Varying an antibody Fv against a DUF1653 protein

The target is a DUF1653 domain-containing protein from a Patescibacteria bacterium, possibly one domain of it: MCMSGPDELKTHAMYDHYKGGKYMVLVVGHESTNVRTPGRVVVYVSLKYAQVKCRDYDEFVEMVKWPDGKMAPRFKLVEK

The starting Fv: VH: EVQLVESGGGLVQPGGSLKLSCAASGFSISDFYIHWVRQASGKGLEWVGRILNKANNYATAYAASMRGRLTISRDDSKNTAFLQMNSLKSDDTAMYYCVITSELAIGQWGQGTLVTVSS VL: DIVMTQSPLSLSVTPGEPASISCRSSQSLLNFLGANLLEWYLQKPGQSPQPLIYLASFRFSGVPDRFSGSGSGTDFTLKIIRVEAEDAGTYYCMQNRQAPDTFGQGTRLEIK

Predicted complex (target, then binder):
Amino acid sequence: MCMSGPDELKTHAMYDHYKGGKYMVLVVGHESTNVRTPGRVVVYVSLKYAQVKCRDYDEFVEMVKWPDGKMAPRFKLVEK
Amino acid sequence: EVQLVESGGGLVQPGGSLKLSCAASGFSISDFYIHWVRQASGKGLEWVGRILNKANNYATAYAASMRGRLTISRDDSKNTAFLQMNSLKSDDTAMYYCVITSELAIGQWGQGTLVTVSS
Amino acid sequence: DIVMTQSPLSLSVTPGEPASISCRSSQSLLNFLGANLLEWYLQKPGQSPQPLIYLASFRFSGVPDRFSGSGSGTDFTLKIIRVEAEDAGTYYCMQNRQAPDTFGQGTRLEIK
């Protein structure tokens, strides 16, 4: 059963970064800084150092080359 | 190819000083945290201290046994970190490793540089 | 300082058999996000340490899947399903929950 689209980021879920490390998405917000391009912003945190970070949504989900040579999103959801 | 190379070790008298270097090649250290870990011959690993990156104001921390005798620094433009050791004692004799870490779960260690403190 | 205690300090294992190493911390290694700030390292004879496990249970890139980490809070375990000759060396747990970072005293694994 799925109540939302499969391409939405899952808050409070763990993600793998393509260069390694574990992160948790906290919230997806909107850019409101006047001089920056409007759009969605991902607020997330590193599990190792508990540092909260922000990144443009499009960059967060961007397809990149993983160490195995395959293209996949910069951050992959860790399924349980 | 990614490499960390420590240098500056050697034989020194008790009470002396040494400055160790950790030079990185094949990547930039700018986003990494730099640790120093030592190991006396036949013994376990002992964390000595670390320095964070620019985003974290280069904050340092040191093991209590070394506090007051050590200064860790870095020069990101030279891709190098340093460990200044003063007032050396015979029980500071060990292999000294530099270690890079970041939020990216990287645990790269250098090959080490030997410090011998002997009269 | 957080004290890390490993057991056993020495272990001799027949190739193909399992090995298990325990690590206990004097304080909880959980951070407020529910992550256990515990790592495992292997130092092969004559080499610098190499990373195995981070956040108690996740393998570093390139680490064989015969290595697994488990545990939470103060009690942690490293398991090797089927030991190979190349696994010989000294295994260390390390906490990075609070400075100073501290290591266990090490467990020497020998292959019979």
């Amino acid at each position: 059963m799925c109540m939302s689209g499969p391409d939405e980021l899952k808050t409070h879920a763990m993600y793998d970064h393509y260069k390694g490390g574990k992160y948790m998405v906290l919230v997806v917000g909107h850019e409101s800084t006047n001089v920056r391009t409007p759009g969605r912003v991902v607020v997330y945190v590193s599990l190792k150092y508990a540092q909260v970070k922000c990144r443009d949504y499009d960059e967060f989900v961007e397809m990149v080359k993983w160490p195995d040579g395959k293209m996949a999103p910069r951050f992959k959801l860790v399924e349980k | 190819e990614v490499q960390l190379v420590e240098s500056g070790g050697g034989l020194v008298q008790p009470g002396g000083s040494l400055k160790l270097s950790c030079a990185a090649s094949g990547f930039s250290i700018s986003d990494f945290y730099i640790h120093w870990v030592r190991q006396a011959s036949g013994k376990g690993l002992e964390w000595v201290g670390r320095i964070l990156n620019k985003a974290n104001n280069y904050a340092t921390a040191y093991a209590a046994s070394m506090r007051g005798r050590l200064t860790i620094s870095r020069d990101d433009s030279k891709n190098t970190a340093f460990l200044q050791m003063n007032s050396l004692k015979s029980d500071d004799t060990a292999m000294y490793y530099c270690v890079i870490t970041s939020e990216l779960a990287i645990g790269q260690w250098g090959q080490g540089t030997l410090v011998t403190v002997s009269s | 300082d957080i004290v890390m205690t490993q057991s056993p300090l020495s272990l001799s294992v027949t190739p193909g058999e399992p090995a298990s190493i325990s690590c206990r911390s004097s304080q909880s290694l959980l951070n407020f996000l529910g992550a256990n700030l515990l790592e495992w390292y292997l130092q092969k004879p004559g080499q610098s340490p190499q990373p195995l496990i981070y956040l108690a249970s996740f393998r570093f890139s390139g680490v064989p899947d015969r290595f697994s980490g488990s545990g939470s809070g103060t009690d942690f375990t490293l398991k090797i399903i089927r030991v190979e000759a190349e696994d010989a060396g000294t295994y260390y747990c390390m906490q990075n929950r609070q400075a100073p970072d501290t290591f266990g005293q090490g467990t020497r694994l020998e292959i019979k």

The site spans strand residues, including His17, Gly20 to Tyr23, Ser46, Gln51 and Lys53, and loop residues Lys19, Leu47, Lys48 and Tyr49. Antibody residues are marked VH or VL, and unmarked ones are the target's. Numbering runs sequentially along each chain.

Every structure and binding outcome here is computed, not measured. Each variant is built on and compared with the reference, the best design so far.

1. VL Leu55Ala and VL Phe58Tyr change CDR-L2, where the leucine rests against Lys22, Leu47 and Lys48, and the phenylalanine against Met14 and Lys22. The variant is a poorer predicted binder. It has no reliable pose. Losing the leucine's bulk may matter, but the swaps cannot be separated.

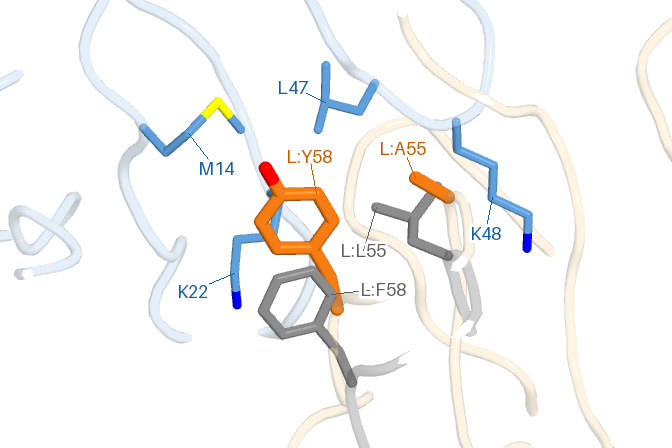
VL Leu55Ala and VL Phe58Tyr near Met14, Lys22, Leu47 and Lys48, with old side chains gray, new ones orange and target residues blue. Only one of the repeated predictions is pictured each time, with dashes for its possible hydrogen bonds; only those that persist from model to model count as bonds in the text.

2. VH Ser102Gln lengthens a CDR-H3 residue that only grazes Lys48 and Tyr49. The predicted effect is negative. The model cannot place this Fv with confidence, and one possibility is that the loop has little room for a longer side chain.

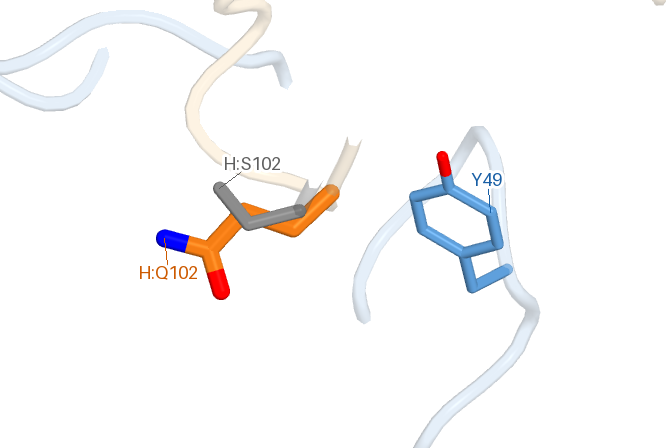
VH Ser102Gln beside Tyr49.

3. VH Glu103Lys reverses the charge of a residue that lies against Tyr23, Ser46 and Tyr49 and forms a salt bridge with Lys53. This is predicted to weaken binding. No dependable pose emerges, but trading an attraction to Lys53 for a repulsion is a likely cause.

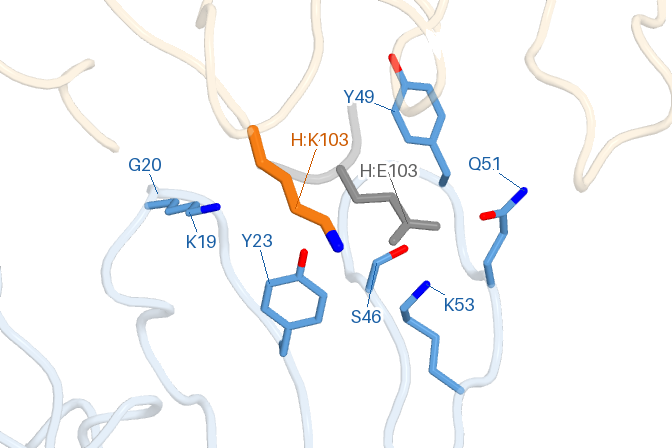
VH Glu103Lys, laid onto the reference pose, near Tyr23, Ser46, Tyr49 and Lys53.

4. VH Glu103Ser shortens and neutralizes that same partner of Lys53, while VL Tyr54Leu replaces a framework ring that contacts Gly21 and hydrogen-bonds to Lys22. The pair comes out behind in the prediction. Its pose is uncertain. Serine cannot form the salt bridge, nor leucine the hydrogen bond, so either could be responsible.

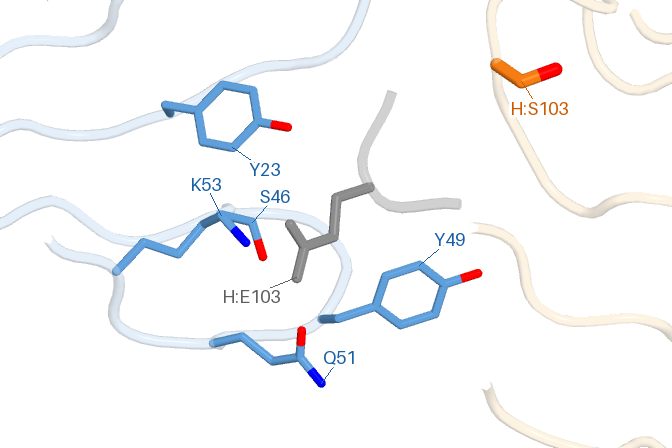
VH Glu103Ser, laid onto the reference pose, near Tyr23, Ser46, Tyr49 and Lys53.

5. VH Ser102Lys puts a long, positive side chain where serine brushes Lys48 and Tyr49. The result is a predicted loss. Again there is no trustworthy pose. Nearby target lysines may repel it, though neutral glutamine also lost, making size the simpler shared explanation.

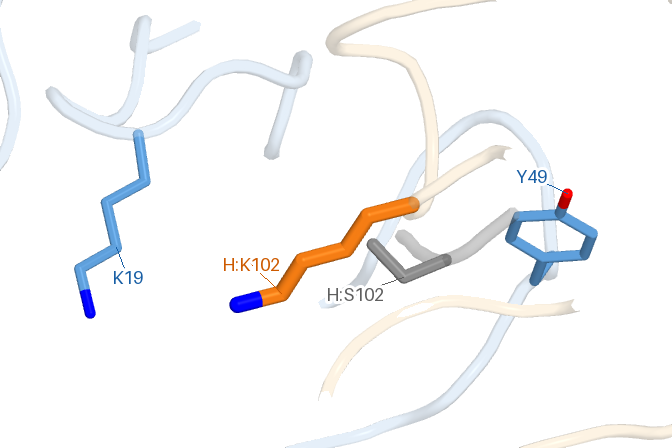
VH Ser102Lys with Lys19 and Tyr49.

6. VH Glu103Asp shortens the acid paired with Lys53, and VL Phe58Asp replaces the ring lying on Met14 and Lys22. This variant is a better predicted binder and becomes the reference. VH Asp103 keeps the salt bridge and packing, adding hydrogen bonds to Ser46 and the Tyr49 backbone, and one from its own backbone to Tyr23. VL Asp58 forms a salt bridge with Lys22, which loses its hydrogen bond to VL Tyr54. Both acids appear well matched, and neither can take sole credit.

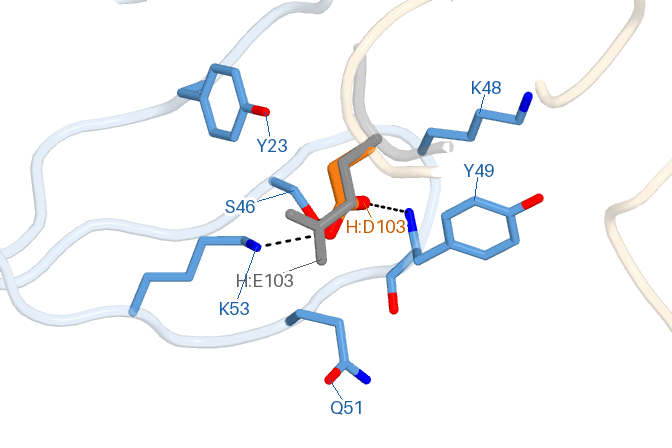
VH Glu103Asp among Tyr23, Ser46, Tyr49 and Lys53.

7. VL Tyr54Pro removes a ring that now sits on Gly21 and hydrogen-bonds to its backbone. A large predicted loss follows. No convincing pose is found. Proline lacks the reach and hydroxyl for those contacts, and may also distort the framework.

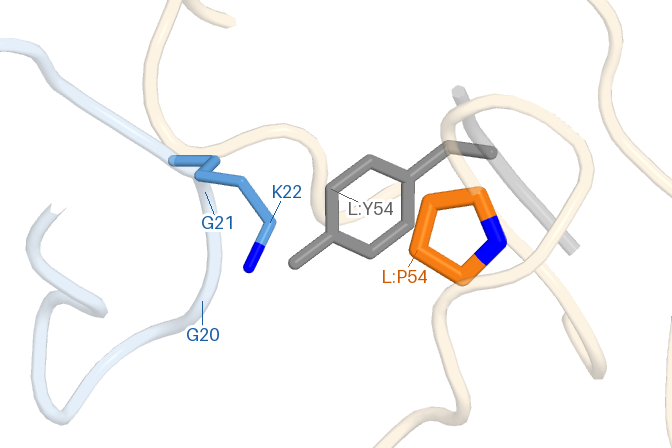
VL Tyr54Pro by Gly20, Gly21 and Lys22.

8. VH Ala105His enlarges a residue nestled against Gly20, and VL Glu39Ser removes a salt bridge to Lys48. Together they come out far behind in the prediction. The binding position is unresolved, so crowding at Gly20 and the loss of a charge partner both remain plausible.

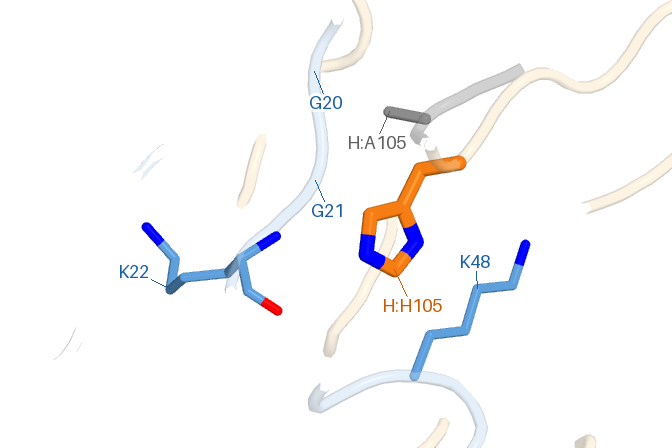
VH Ala105His near Gly20, Gly21 and Lys48.

9. VH Tyr33Phe drops the hydroxyl from a ring resting on Tyr49, and VH His35Arg replaces a residue that scarcely reaches Tyr49. Predicted binding is about the same, so the reference stands. VH Phe33 still meets Tyr49, while VH Arg35 brings a like charge close to Lys48. That cost may be offset by VH Thr101 gaining a hydrogen bond to Lys48 and VH Asp103 touching Gln51.

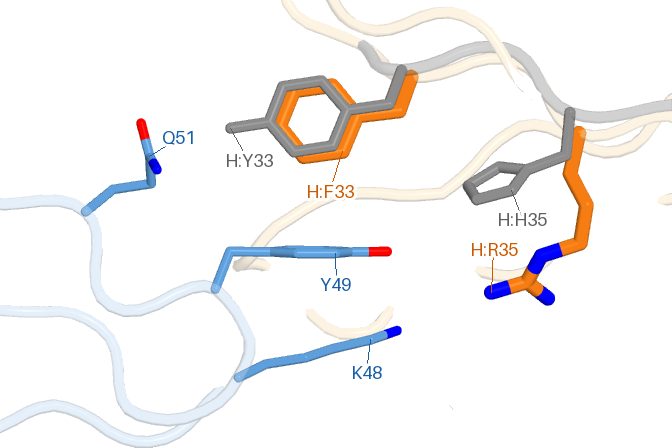
VH Tyr33Phe and VH His35Arg near Lys48, Tyr49 and Gln51.

10. VL Glu39Trp puts a bulky ring in place of the acid paired with Lys48, and VL Tyr54Thr shrinks the residue bonded to Gly21. The predicted effect is strongly negative. The model settles on no clear pose. Both swaps remove a polar interaction, and their shares of the loss are unknown.

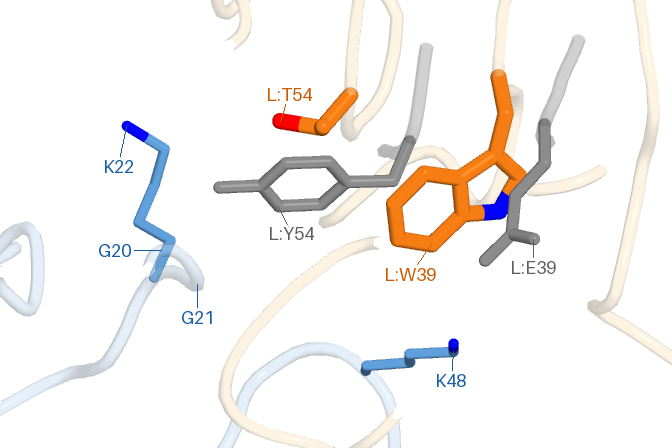
VL Glu39Trp and VL Tyr54Thr near Gly21, Lys22 and Lys48.

11. VH Leu104Glu places an acid where leucine leans on His17 and Lys19. The swap is predicted to strengthen binding and is carried forward. Glutamate keeps both contacts, and its charge probably suits the neighborhood of Lys19, although no salt bridge appears. The gain comes despite VL Asp58 now lying near the like-charged Asp16.

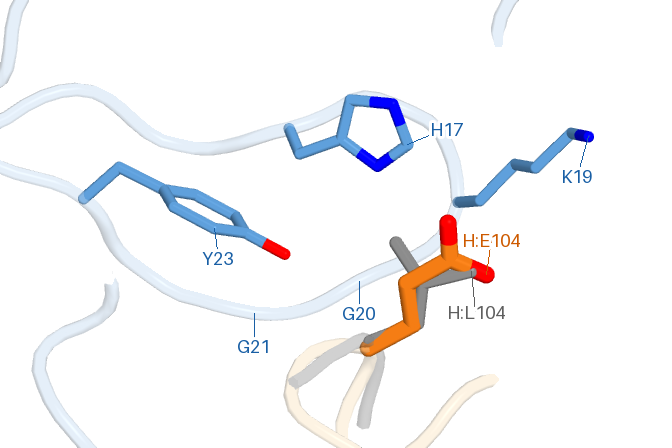
VH Leu104Glu alongside His17 and Lys19.

12. VH Tyr33Lys replaces the ring on Tyr49, and VL Tyr54His shortens the one on Gly21. This design is a poorer predicted binder. VH Lys33 still contacts Tyr49, but VL His54 hardly reaches Gly21 and loses the hydrogen bond, while VH Asp103 no longer packs against Lys53. The looser fit may explain the result.

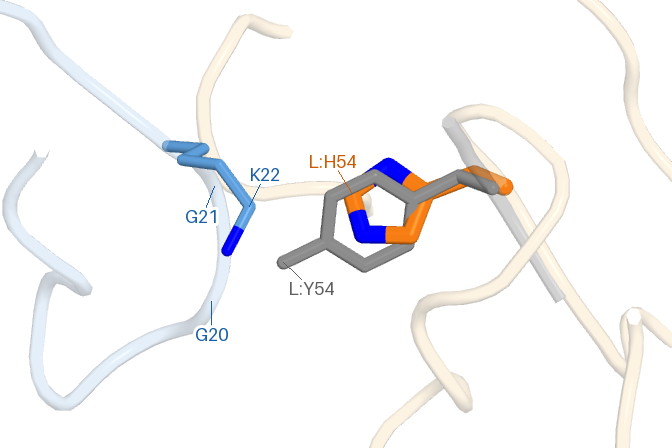
VL Tyr54His near Gly20, Gly21 and Lys22.

13. VH Ser102Leu enlarges the serine at the edge of Lys48 and Tyr49. VH Asp103Arg replaces the acid bonded to Ser46, Tyr49 and Lys53. The variant falls far behind in the prediction. VH Leu102 finds no lasting contact, and VH Arg103 sits near the positive Lys53 and Arg55. VH Tyr33 gains a hydrogen bond to Gln51, but VH Glu104 leaves His17 and Lys19. Repulsion probably contributes, consistent with the earlier lysine at VH 103.

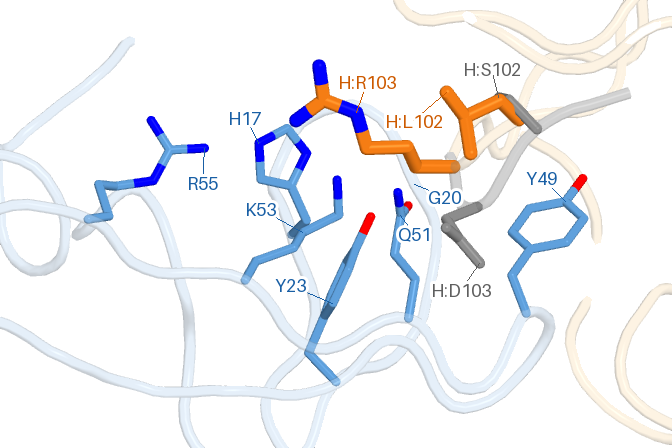
VH Ser102Leu and VH Asp103Arg near Tyr49, Lys53 and Arg55.

14. VH Tyr33Ile changes the contact with Tyr49, and VL Leu33Pro alters a CDR-L1 residue covering Val45, Leu47 and Ala50. They are predicted to weaken binding sharply. VH Ile33 still touches Tyr49, but VL Pro33 misses Val45, and VH Asp103 loses its packing on Lys53. Poorer coverage of the hydrophobic patch or a reshaped loop could contribute, though neither swap is tested alone.

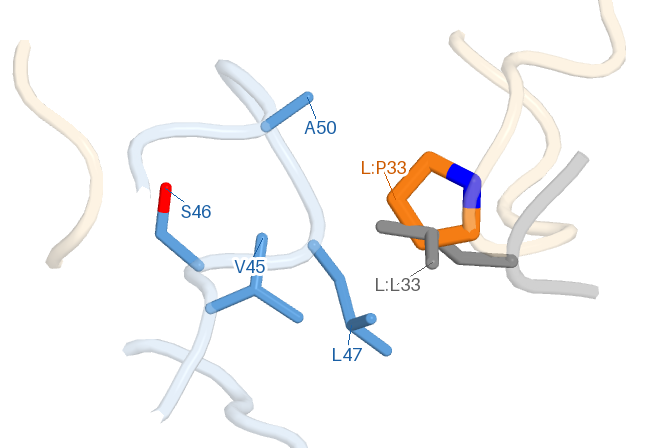
VL Leu33Pro by Val45, Leu47 and Ala50.

15. VH Thr101Ser trims a residue that packs against and hydrogen-bonds to Tyr49. VL Leu55Arg replaces the leucine among Lys22, Leu47 and Lys48. The outcome is a large predicted loss. With no credible pose, the cause is open, but an arginine between two lysines looks unfavorable. Like the earlier alanine, it also gives up leucine's hydrophobic fit.

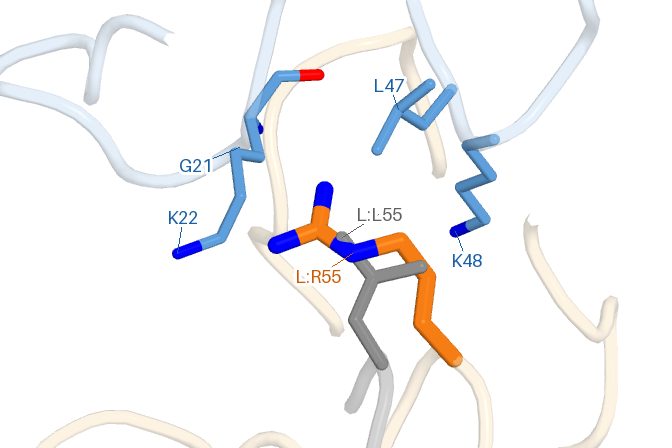
VL Leu55Arg among Lys22, Leu47 and Lys48.

16. VH Gly107Asp adds an acid where glycine has no stable target contact, and VL Asn96Tyr enlarges a CDR-L3 residue that just skims Lys48. The pair comes out ahead in the prediction and becomes the reference. VH Asp107 forms a salt bridge with Lys48, while VL Tyr96 lies against Lys48 and Tyr49 and hydrogen-bonds to the Lys48 backbone. The VH Ser102 backbone now bonds to Lys48, and the VH Glu104 backbone to Gly21. VL Tyr54 takes over from VL Leu55 against Lys48, VL Asn31 loses its bond to Leu47, and VL Asp58 moves clear of Asp16. Enclosing Lys48 more fully is the likely benefit, with credit belonging to the pair.

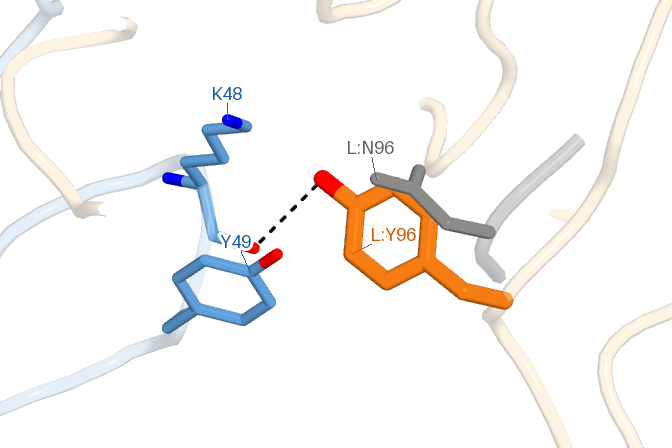
VL Asn96Tyr against Lys48 and Tyr49.

17. VH Tyr58Phe removes a hydroxyl from a CDR-H2 residue with no persistent target contact. The prediction is essentially unchanged, and the swap is not kept. Phenylalanine also stays off the target, which probably explains the indifference, although VL Asp58 is again close to Asp16.

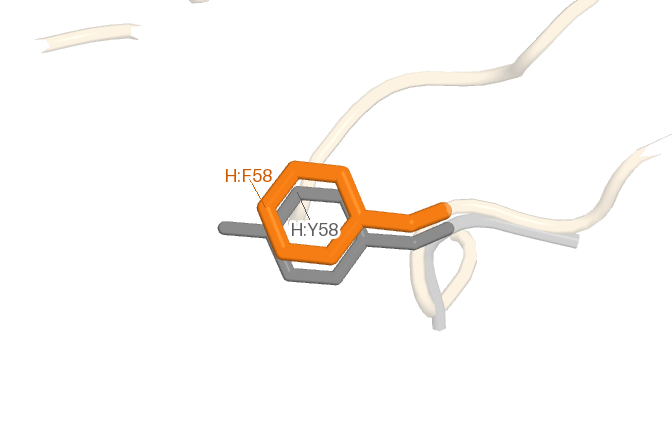
VH Tyr58Phe, with no target residue close enough to draw.

The best design overall is variant 16, carrying VH Glu103Asp, VH Leu104Glu, VH Gly107Asp, VL Phe58Asp and VL Asn96Tyr. It is a far better predicted binder than the starting Fv, with moderate confidence in its modelled interface.

Its sequence: VH: EVQLVESGGGLVQPGGSLKLSCAASGFSISDFYIHWVRQASGKGLEWVGRILNKANNYATAYAASMRGRLTISRDDSKNTAFLQMNSLKSDDTAMYYCVITSDEAIDQWGQGTLVTVSS VL: DIVMTQSPLSLSVTPGEPASISCRSSQSLLNFLGANLLEWYLQKPGQSPQPLIYLASDRFSGVPDRFSGSGSGTDFTLKIIRVEAEDAGTYYCMQYRQAPDTFGQGTRLEIK

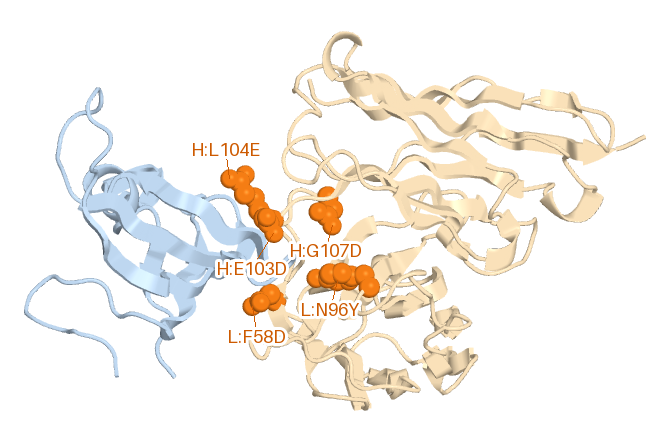
The final complex, with the target pale blue, the Fv pale orange and side chains that differ from the start as orange spheres.

The predictions favor a binder that meets this target's lysines with acids: VH Asp103 at Lys53, VH Asp107 and VL Glu39 at Lys48, VL Asp58 at Lys22, and VH Glu104 beside His17 and Lys19. Around these, they favor tyrosines at VL 54 and VL 96, which combine packing with hydrogen bonds to the target's backbone, and leucines at VL 33 and VL 55 for the patch formed by Val45, Leu47 and Ala50. Tyr49 is met by VH Thr101 and an aromatic ring at VH 33, where phenylalanine appears tolerated.

The predictions argue against positive charge at VH 103, larger side chains at VH 102 and proline at VL 54, each seen in a single swap. On the weaker evidence of paired swaps, they also discourage removing the acid at VL 39, replacing either leucine or enlarging VH Ala105.